# Fitting a minibinder to a SocA domain

The site considered here sets aromatic and aliphatic side chains among carboxylates, amides and histidines. A binder has to cover the nonpolar surface while accommodating the polar groups that lose water in the process. The target is a type II toxin-antitoxin system antitoxin SocA domain-containing protein from Halobacteria, and the binder is a helical miniprotein of 67 residues.

Target sequence: MTHSNPQVNLEEKDMRELEEIIIEFLSKYDALYEKRIQKLVFYGEIFTAQHFGERLTNSDFMPYHHGPYSRAVTKAITNLRSNERISINPRRRGQQYTTEEEGGEISESKREWIDQIHEDSKNMGTDGLVDFAKDTWLWQNFDHEENIDFDEYIDQVVPSTQAHYRLYKEDRTPASDSRIDEVLM

Starting binder: MTIKELAEKFLRNYNKEELVEEVRKMTPEEKKEFLKALFKSGSLMGAILLGIVYFILEQIAEEEEKQ

Nothing here has been measured: the structures and all effects on binding are a model's predictions. Each step mutates the working design, meaning the best binder so far, and is compared with it. At the outset, the binder's helix 4 lies across the target's Tyr43, Phe132 and Trp137, helix 3 approaches the target's C-terminal region, and Tyr14 and Lys16 of the binder meet the target's Asp135.

## The Asp135 edge and the C-terminal region

The first step changes tyrosine 14 to phenylalanine, and predicted binding is much weaker. In the starting design, this loop residue rests against the target's Phe132 and Asp135 and forms a hydrogen bond with the latter. The variant cannot be placed on the target with confidence. Since phenylalanine keeps the ring and lacks only the hydroxyl, the bond to the carboxylate is the likely loss.

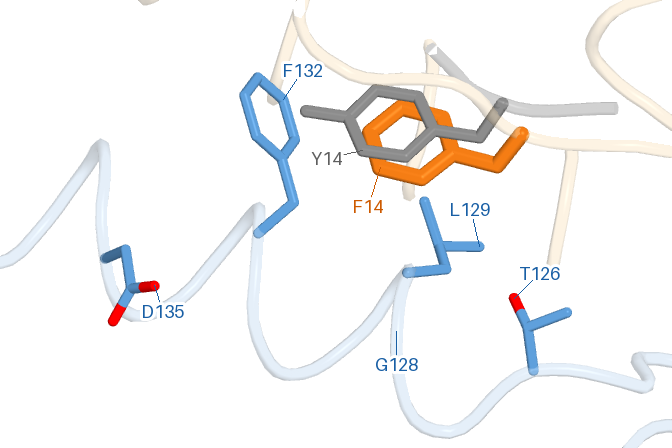
Tyrosine 14 to phenylalanine near the target's Phe132 and Asp135, with the old side chain in gray, the new one in orange and target residues in blue. Throughout, dashed lines are the polar contacts of just the one model drawn; the text counts only contacts that most of the models share.

Mutating lysine 36 to aspartate and alanine 37 to glutamate, both in helix 3, is predicted to be beneficial. Lys36 lies against the target's Asp177, whereas Asp36 meets His164, a plausible partner for a carboxylate. Position 37 has no persistent contact in either form. Farther away, the binder's Glu58 gains a salt bridge to the target's Arg179. The two contributions cannot be separated, and both mutations enter the working design.

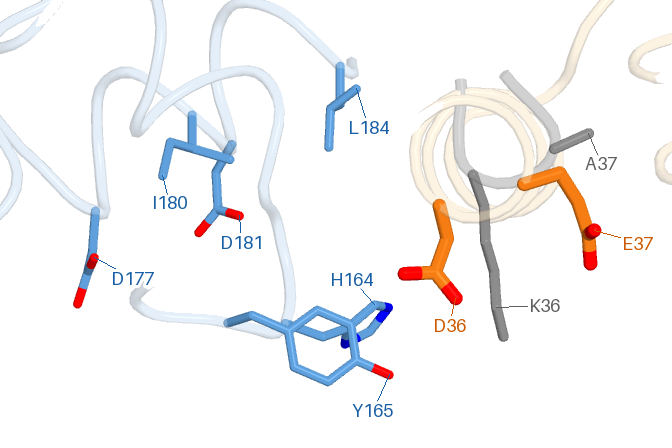
Lysine 36 to aspartate and alanine 37 to glutamate, with the target's His164, Tyr165 and Asp177.

Changing lysine 32 to arginine leaves predicted binding essentially unchanged. Either side chain reaches from helix 3 to the target's Leu184, and arginine adds a salt bridge to Asp181. An ion pair at the edge of an interface may do little more than repay the cost of displacing water. Lys32 is retained.

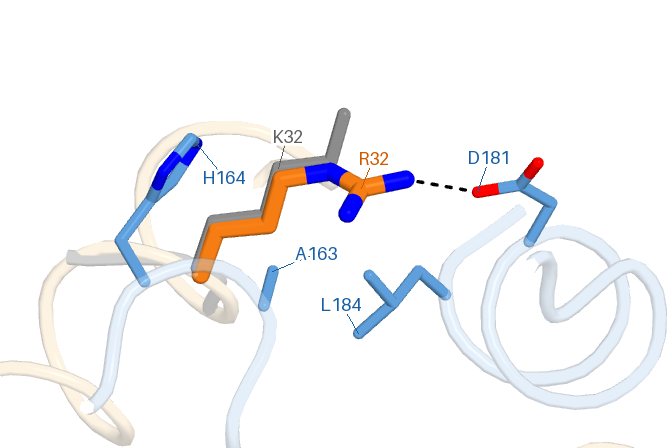
Lysine 32 to arginine beside the target's Asp181 and Leu184.

## Along helix 4

The next step combines proline 28 to lysine with tyrosine 54 to leucine, and the predicted effect is strongly negative. Pro28, in helix 3, touches the target's Met185, while Tyr54 spans Trp137, Val157, Ser160, Thr161 and Val183 of the target from helix 4. The model finds no reliable arrangement for the variant complex. Leucine probably cannot fill the space of the aromatic ring, although losing proline may also matter. Neither mutation is kept.

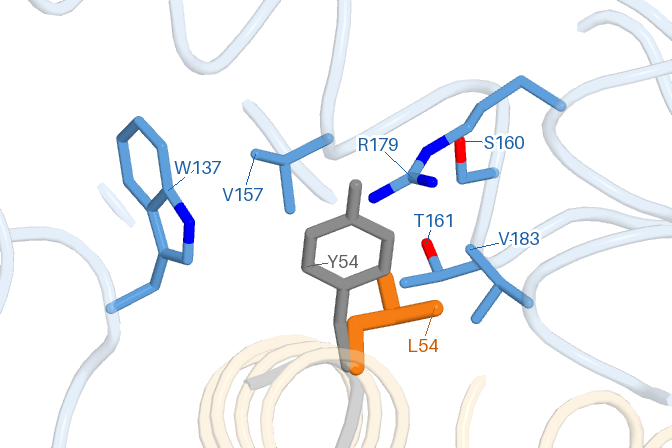
Tyrosine 54 to leucine, overlaid on the earlier design's pose, with the target's Trp137, Val157, Thr161 and Val183.

With leucine 57 mutated to alanine, predicted binding is weaker. Leu57 covers the target's Val183, with which alanine keeps no lasting contact. A methyl group seems too short to bury this nonpolar patch, and the leucine stays.

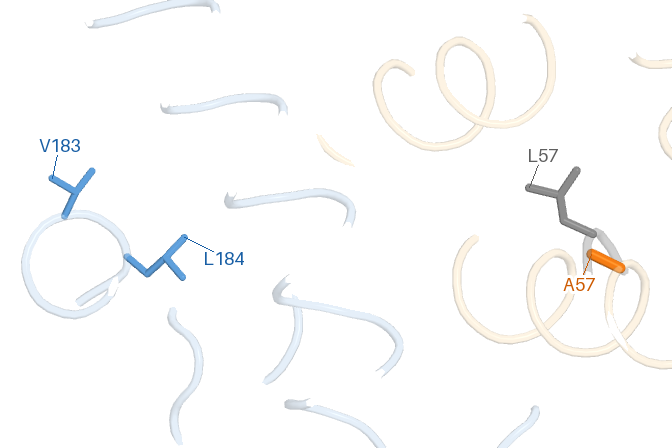
Leucine 57 to alanine opposite the target's Val183 and Leu184.

Tyrosine 14 to asparagine, together with leucine 44 to tyrosine, is predicted to be highly deleterious. Leu44, at the start of helix 4, nestles against the target's Tyr43 and Phe47, and its backbone forms a hydrogen bond to Asp120. The variant has no well-defined binding mode. Tyrosine may crowd that site, but the short asparagine is also unlikely to reproduce Tyr14's contacts with Phe132 and Asp135. Position 14 has already proved sensitive alone, so the result says little about position 44, and both mutations are discarded.

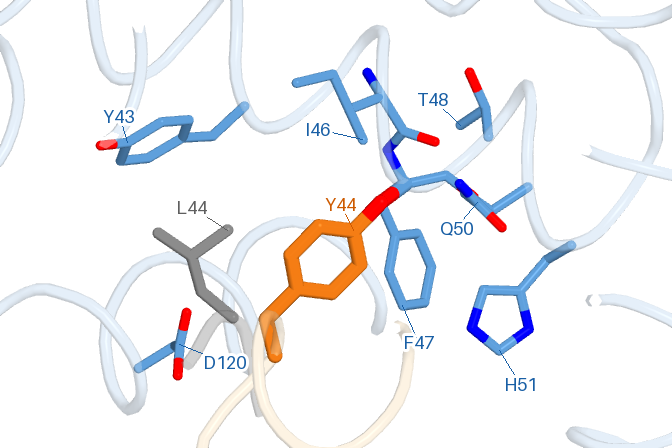
Leucine 44 to tyrosine among the target's Tyr43, Phe47 and Asp120.

For isoleucine 52 to arginine, the predicted effect is large and negative. Ile52 sits against the target's Asp135 and Thr136. Arginine might seem a natural partner for the aspartate, yet it forms a hydrogen bond with that residue's backbone and no salt bridge. Meanwhile, the binder's Tyr54 and Glu58 both lose the target's Trp137, and Glu58 also loses Arg179. The long, charged side chain appears to unseat this part of the helix, so Ile52 remains.

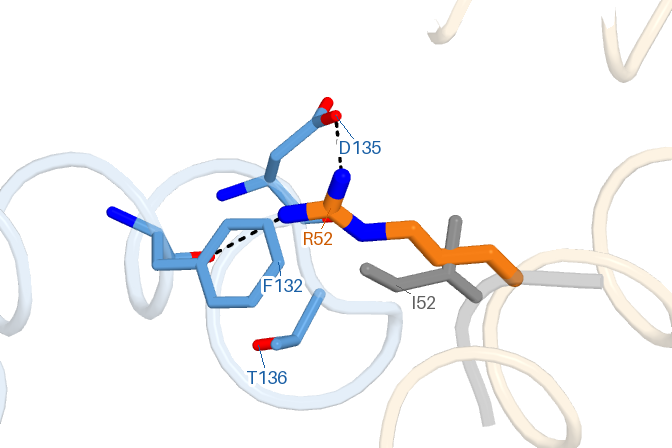
Isoleucine 52 to arginine next to the target's Phe132, Asp135 and Thr136.

## Charged and polar contacts at the rim

When lysine 16 to arginine is paired with glutamate 58 to arginine, predicted binding is far weaker. Lys16, in helix 2, forms a salt bridge with the target's Asp135, which Arg16 only grazes. Glu58 accepts a hydrogen bond from the target's Trp137 and pairs with Arg179, while Arg58 gives up both and leans on Val183. Reversing the charge near a target arginine is a plausible cause, although the step does not isolate it. The working design is unchanged.

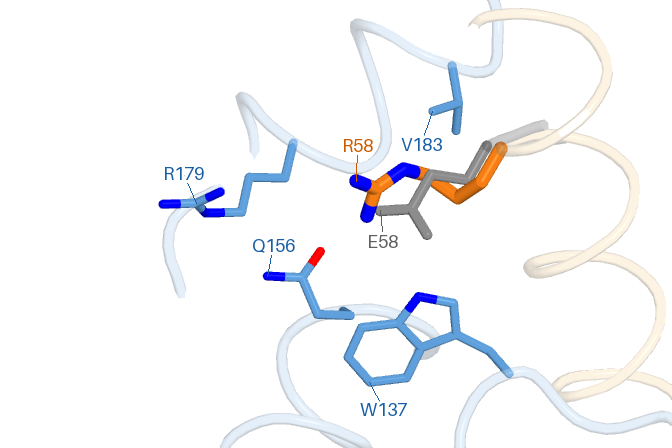
Glutamate 58 to arginine, with the target's Trp137, Arg179 and Val183.

Mutation of lysine 40 to glutamate is predicted to be deleterious. In the working design, this helix 3 lysine merely brushes the target's Tyr165, and glutamate gains a salt bridge to Arg166. However, the binder's Ser43 loses its backbone hydrogen bond to the target's His51, Leu44 leaves the target's Phe47, and Ala47 trades the target's Ile46 for Phe47. The new ion pair may come at the expense of the neighboring fit. Lys40 is kept.

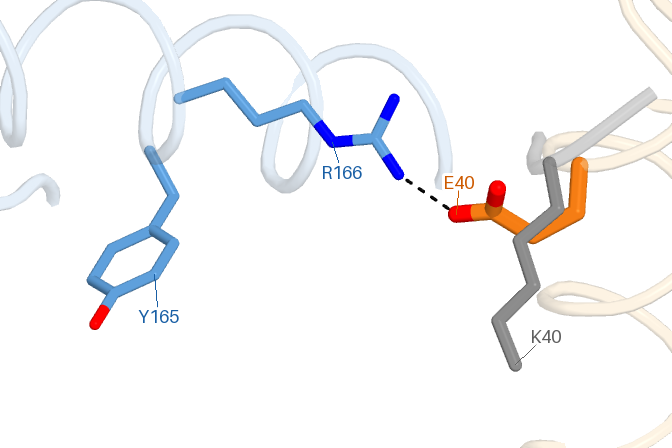
Lysine 40 to glutamate near the target's Tyr165 and Arg166.

Changing serine 43 to alanine makes predicted binding much weaker. Ser43 occupies the loop before helix 4, where it makes the backbone hydrogen bond to the target's His51. Alanine has only glancing contact with the target's Phe47, His51 and Asp120, and the binder's Ala47, Ile52 and Tyr54 each lose a partner. Serine often caps the start of a helix, so its hydroxyl may help to position everything that follows. It stays in place.

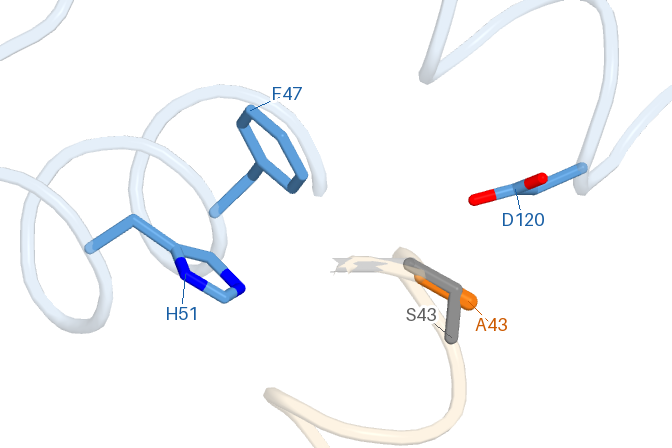
Serine 43 to alanine, with the target's Phe47, His51 and Asp120.

## The Trp137 region and its surroundings

Glycine 51 to aspartate, made with phenylalanine 55 to glutamine, has a large positive predicted effect. Gly51, in the middle of helix 4, scarcely reaches the target. Aspartate fills the space against the target's Thr136, Trp137 and Tyr153, forming hydrogen bonds with the Trp137 backbone and with Tyr153. These donors plausibly compensate for burying a charge. One turn along, Phe55 lies against the target's Trp137 and Gln140, while Gln55 keeps the tryptophan contact and bonds to the Asp135 backbone. The binder's Ile48 also gains contact with the target's Phe132. The credit belongs to the pair, and both are carried forward.

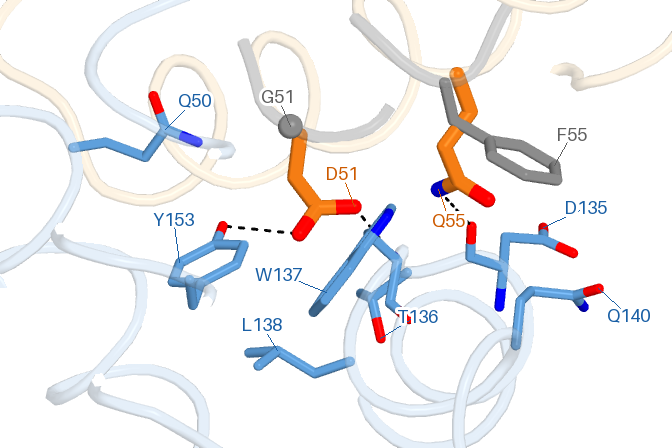
Glycine 51 to aspartate and phenylalanine 55 to glutamine, with the target's Asp135, Thr136, Trp137, Gln140 and Tyr153.

Combining leucine 44 to lysine with isoleucine 48 to phenylalanine is predicted to be severely deleterious. Both original residues touch the target's Tyr43, and Ile48 extends to Phe132. The model no longer settles on a trustworthy complex. A charge in this aromatic patch, a ring too bulky for it, or both could be responsible, and neither mutation is adopted.

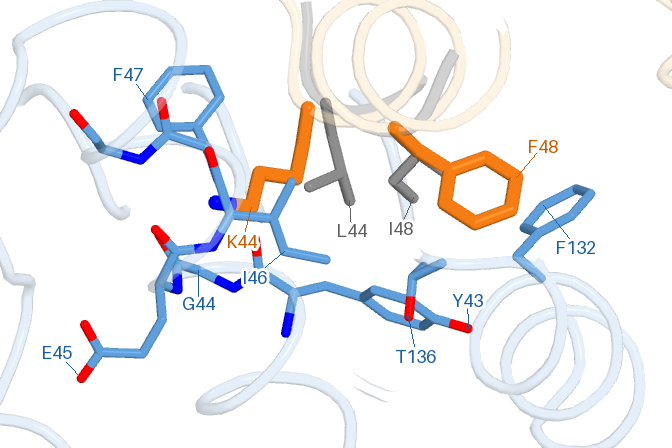
Leucine 44 to lysine and isoleucine 48 to phenylalanine, overlaid on the earlier design's pose, with the target's Tyr43, Phe47 and Phe132.

With aspartate 51 changed to valine, predicted binding is far weaker. Valine still touches the target's Trp137 and Tyr153, but both hydrogen bonds and the Thr136 contact disappear, and the binder's Tyr54 loses Trp137. Filling the space is apparently insufficient: this single mutation suggests that the pocket needs hydrogen-bond acceptors, though valine's branched shape may also fit poorly. Asp51 is retained.

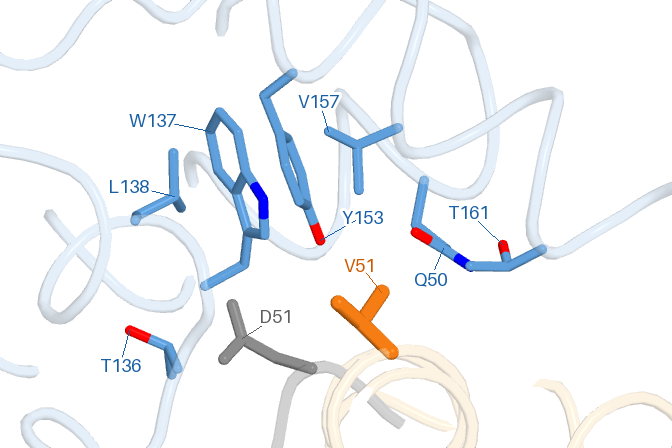
Aspartate 51 to valine among the target's Thr136, Trp137 and Tyr153.

Lysine 16 to glutamate is predicted to be neutral. This is despite replacing a salt bridge to the target's Asp135 with two nearby negative charges, which water may screen. The tolerance suggests that position 58 accounts for most of the predicted loss in the earlier double arginine variant. The working design keeps Lys16.

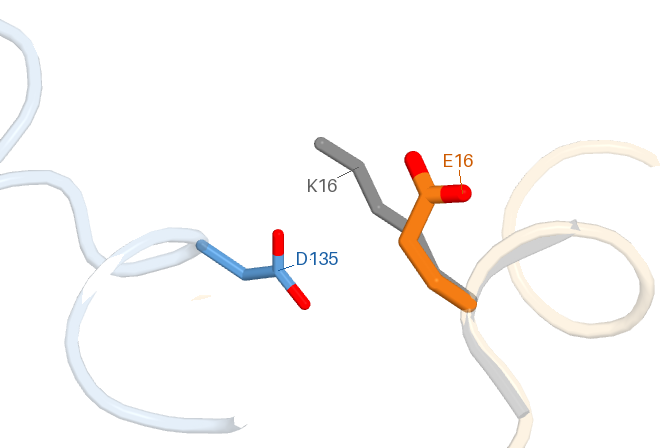
Lysine 16 to glutamate beside the target's Asp135.

## The His51 flank and the face of helix 4

On mutating phenylalanine 39 to tryptophan, predicted binding is stronger. From helix 3, Phe39 contacts the target's Thr161, Gln162 and Tyr165. Tryptophan lies against His51 and Gln162 instead, with hydrogen bonds to Gln162 and to the Gln50 backbone, and the binder's Leu50 takes up contact with Thr161. A broad ring with a polar NH seems well suited to these polar surroundings. Trp39 joins the working design.

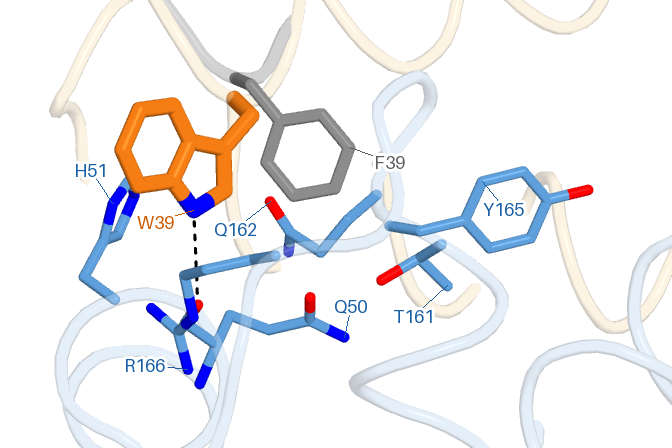
Phenylalanine 39 to tryptophan, with the target's Gln50, His51, Thr161 and Gln162.

The predicted effect of serine 43 to proline plus leucine 44 to phenylalanine is strongly negative. Ser43 now contacts the target only lightly, whereas proline presses against its Phe47, Gln116 and Ile117. Phe44 reaches the target's Ser121, Met124 and Leu129, but loses leucine's contact with Phe47 and the backbone bond to Asp120. The binder shifts, and its Ala47 leaves the target's Ile46 and Phe47. Either the added bulk or the loss of a serine cap could explain this, and the pair is set aside.

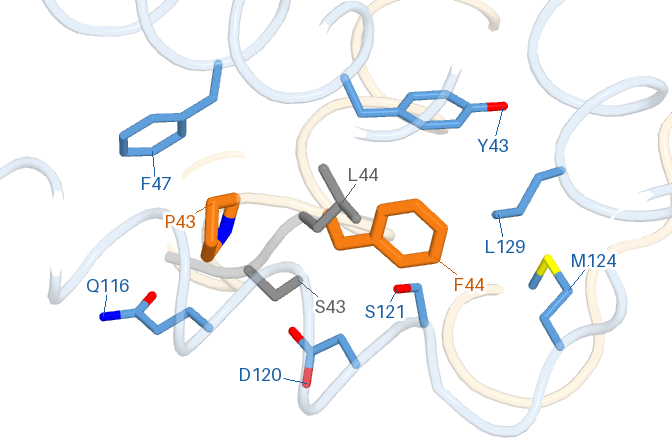
Serine 43 to proline and leucine 44 to phenylalanine, with the target's Tyr43, Phe47, Asp120 and Met124.

Changing glutamine 55 to glutamate has no appreciable predicted effect. In the current working design, Gln55 lies against the target's Trp137 and Gln140 and forms hydrogen bonds with Gln140 and Asn141. Glutamate, nearly identical in shape, preserves the packing and the Asn141 bond. The position appears to tolerate either an amide or an acid, and Gln55 stays.

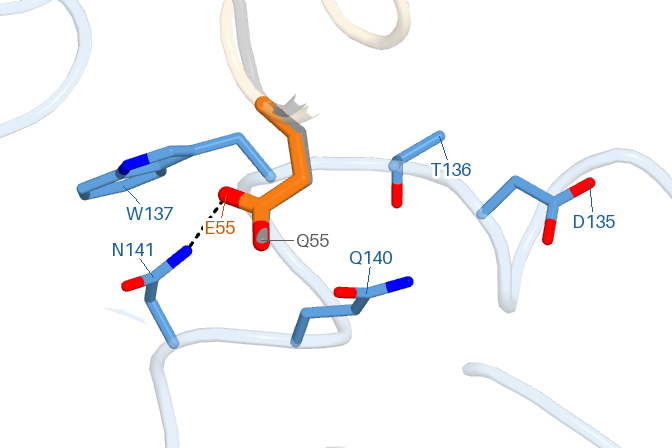
Glutamine 55 to glutamate near the target's Trp137, Gln140 and Asn141.

Tryptophan 39 to glutamine, combined with isoleucine 52 to arginine, gives weaker predicted binding. Gln39 loses the tryptophan's hydrogen bonds and just skims the target's His51, while Arg52 makes little contact with Asp135 and no longer lies against Thr136. The binder moves, and its Gln55 loses the target's Gln140. Arg52 alone carries a larger predicted penalty in an earlier design, so the cost of Gln39 is uncertain. Neither is kept.

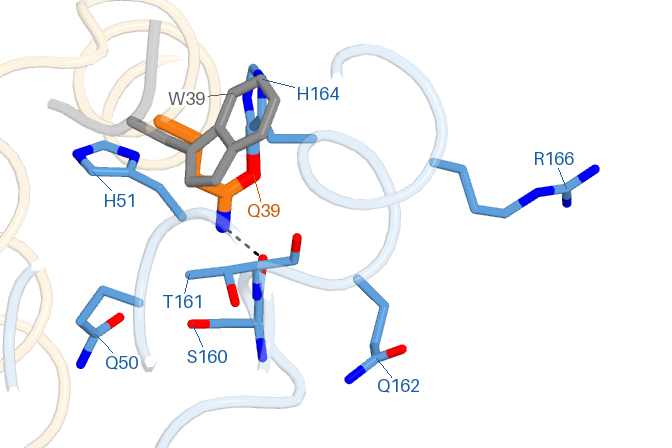
Tryptophan 39 to glutamine, with the target's Gln50, His51 and Gln162.

## What the target asks of a binder

The best design carries lysine 36 to aspartate, alanine 37 to glutamate, phenylalanine 39 to tryptophan, glycine 51 to aspartate and phenylalanine 55 to glutamine. Its predicted binding is much stronger than that of the start, and its interface is modelled with confidence.

Final binder: MTIKELAEKFLRNYNKEELVEEVRKMTPEEKKEFLDELWKSGSLMGAILLDIVYQILEQIAEEEEKQ

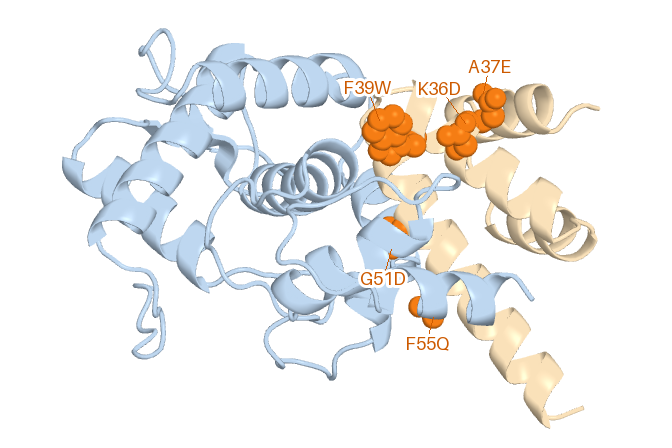
The whole final complex, with the target in pale blue, the binder in pale orange and the side chains that differ from the start as orange spheres.

The predictions favor a helix 4 that places polar groups precisely within a nonpolar face. Binder position 51 is best served by aspartate, which bonds to the target's Tyr153 and Trp137 backbone. Ile52 and Leu57 provide aliphatic cover, and position 55 accepts glutamine or glutamate. Leu44, Ile48, Tyr54 and the acidic Glu58 also appear worth preserving, though each is tested only alongside another mutation. Outside that helix, the predictions favor Tyr14 for its hydroxyl, Trp39 for its ring and donor, Ser43 at the helix entrance, and Asp36 with Glu37.

They disfavor a nonpolar residue such as valine at 51, arginine at 52, a shortened side chain at 57 and, less certainly, extra bulk or charge around the target's Tyr43. Peripheral salt bridges are a poor guide, since adding one at binder position 32 or removing one at 16 is predicted to be neutral, and adding one at 40 deleterious. The modelled interface benefits most from hydrogen bonds that fit within close packing and leave helix 4 seated.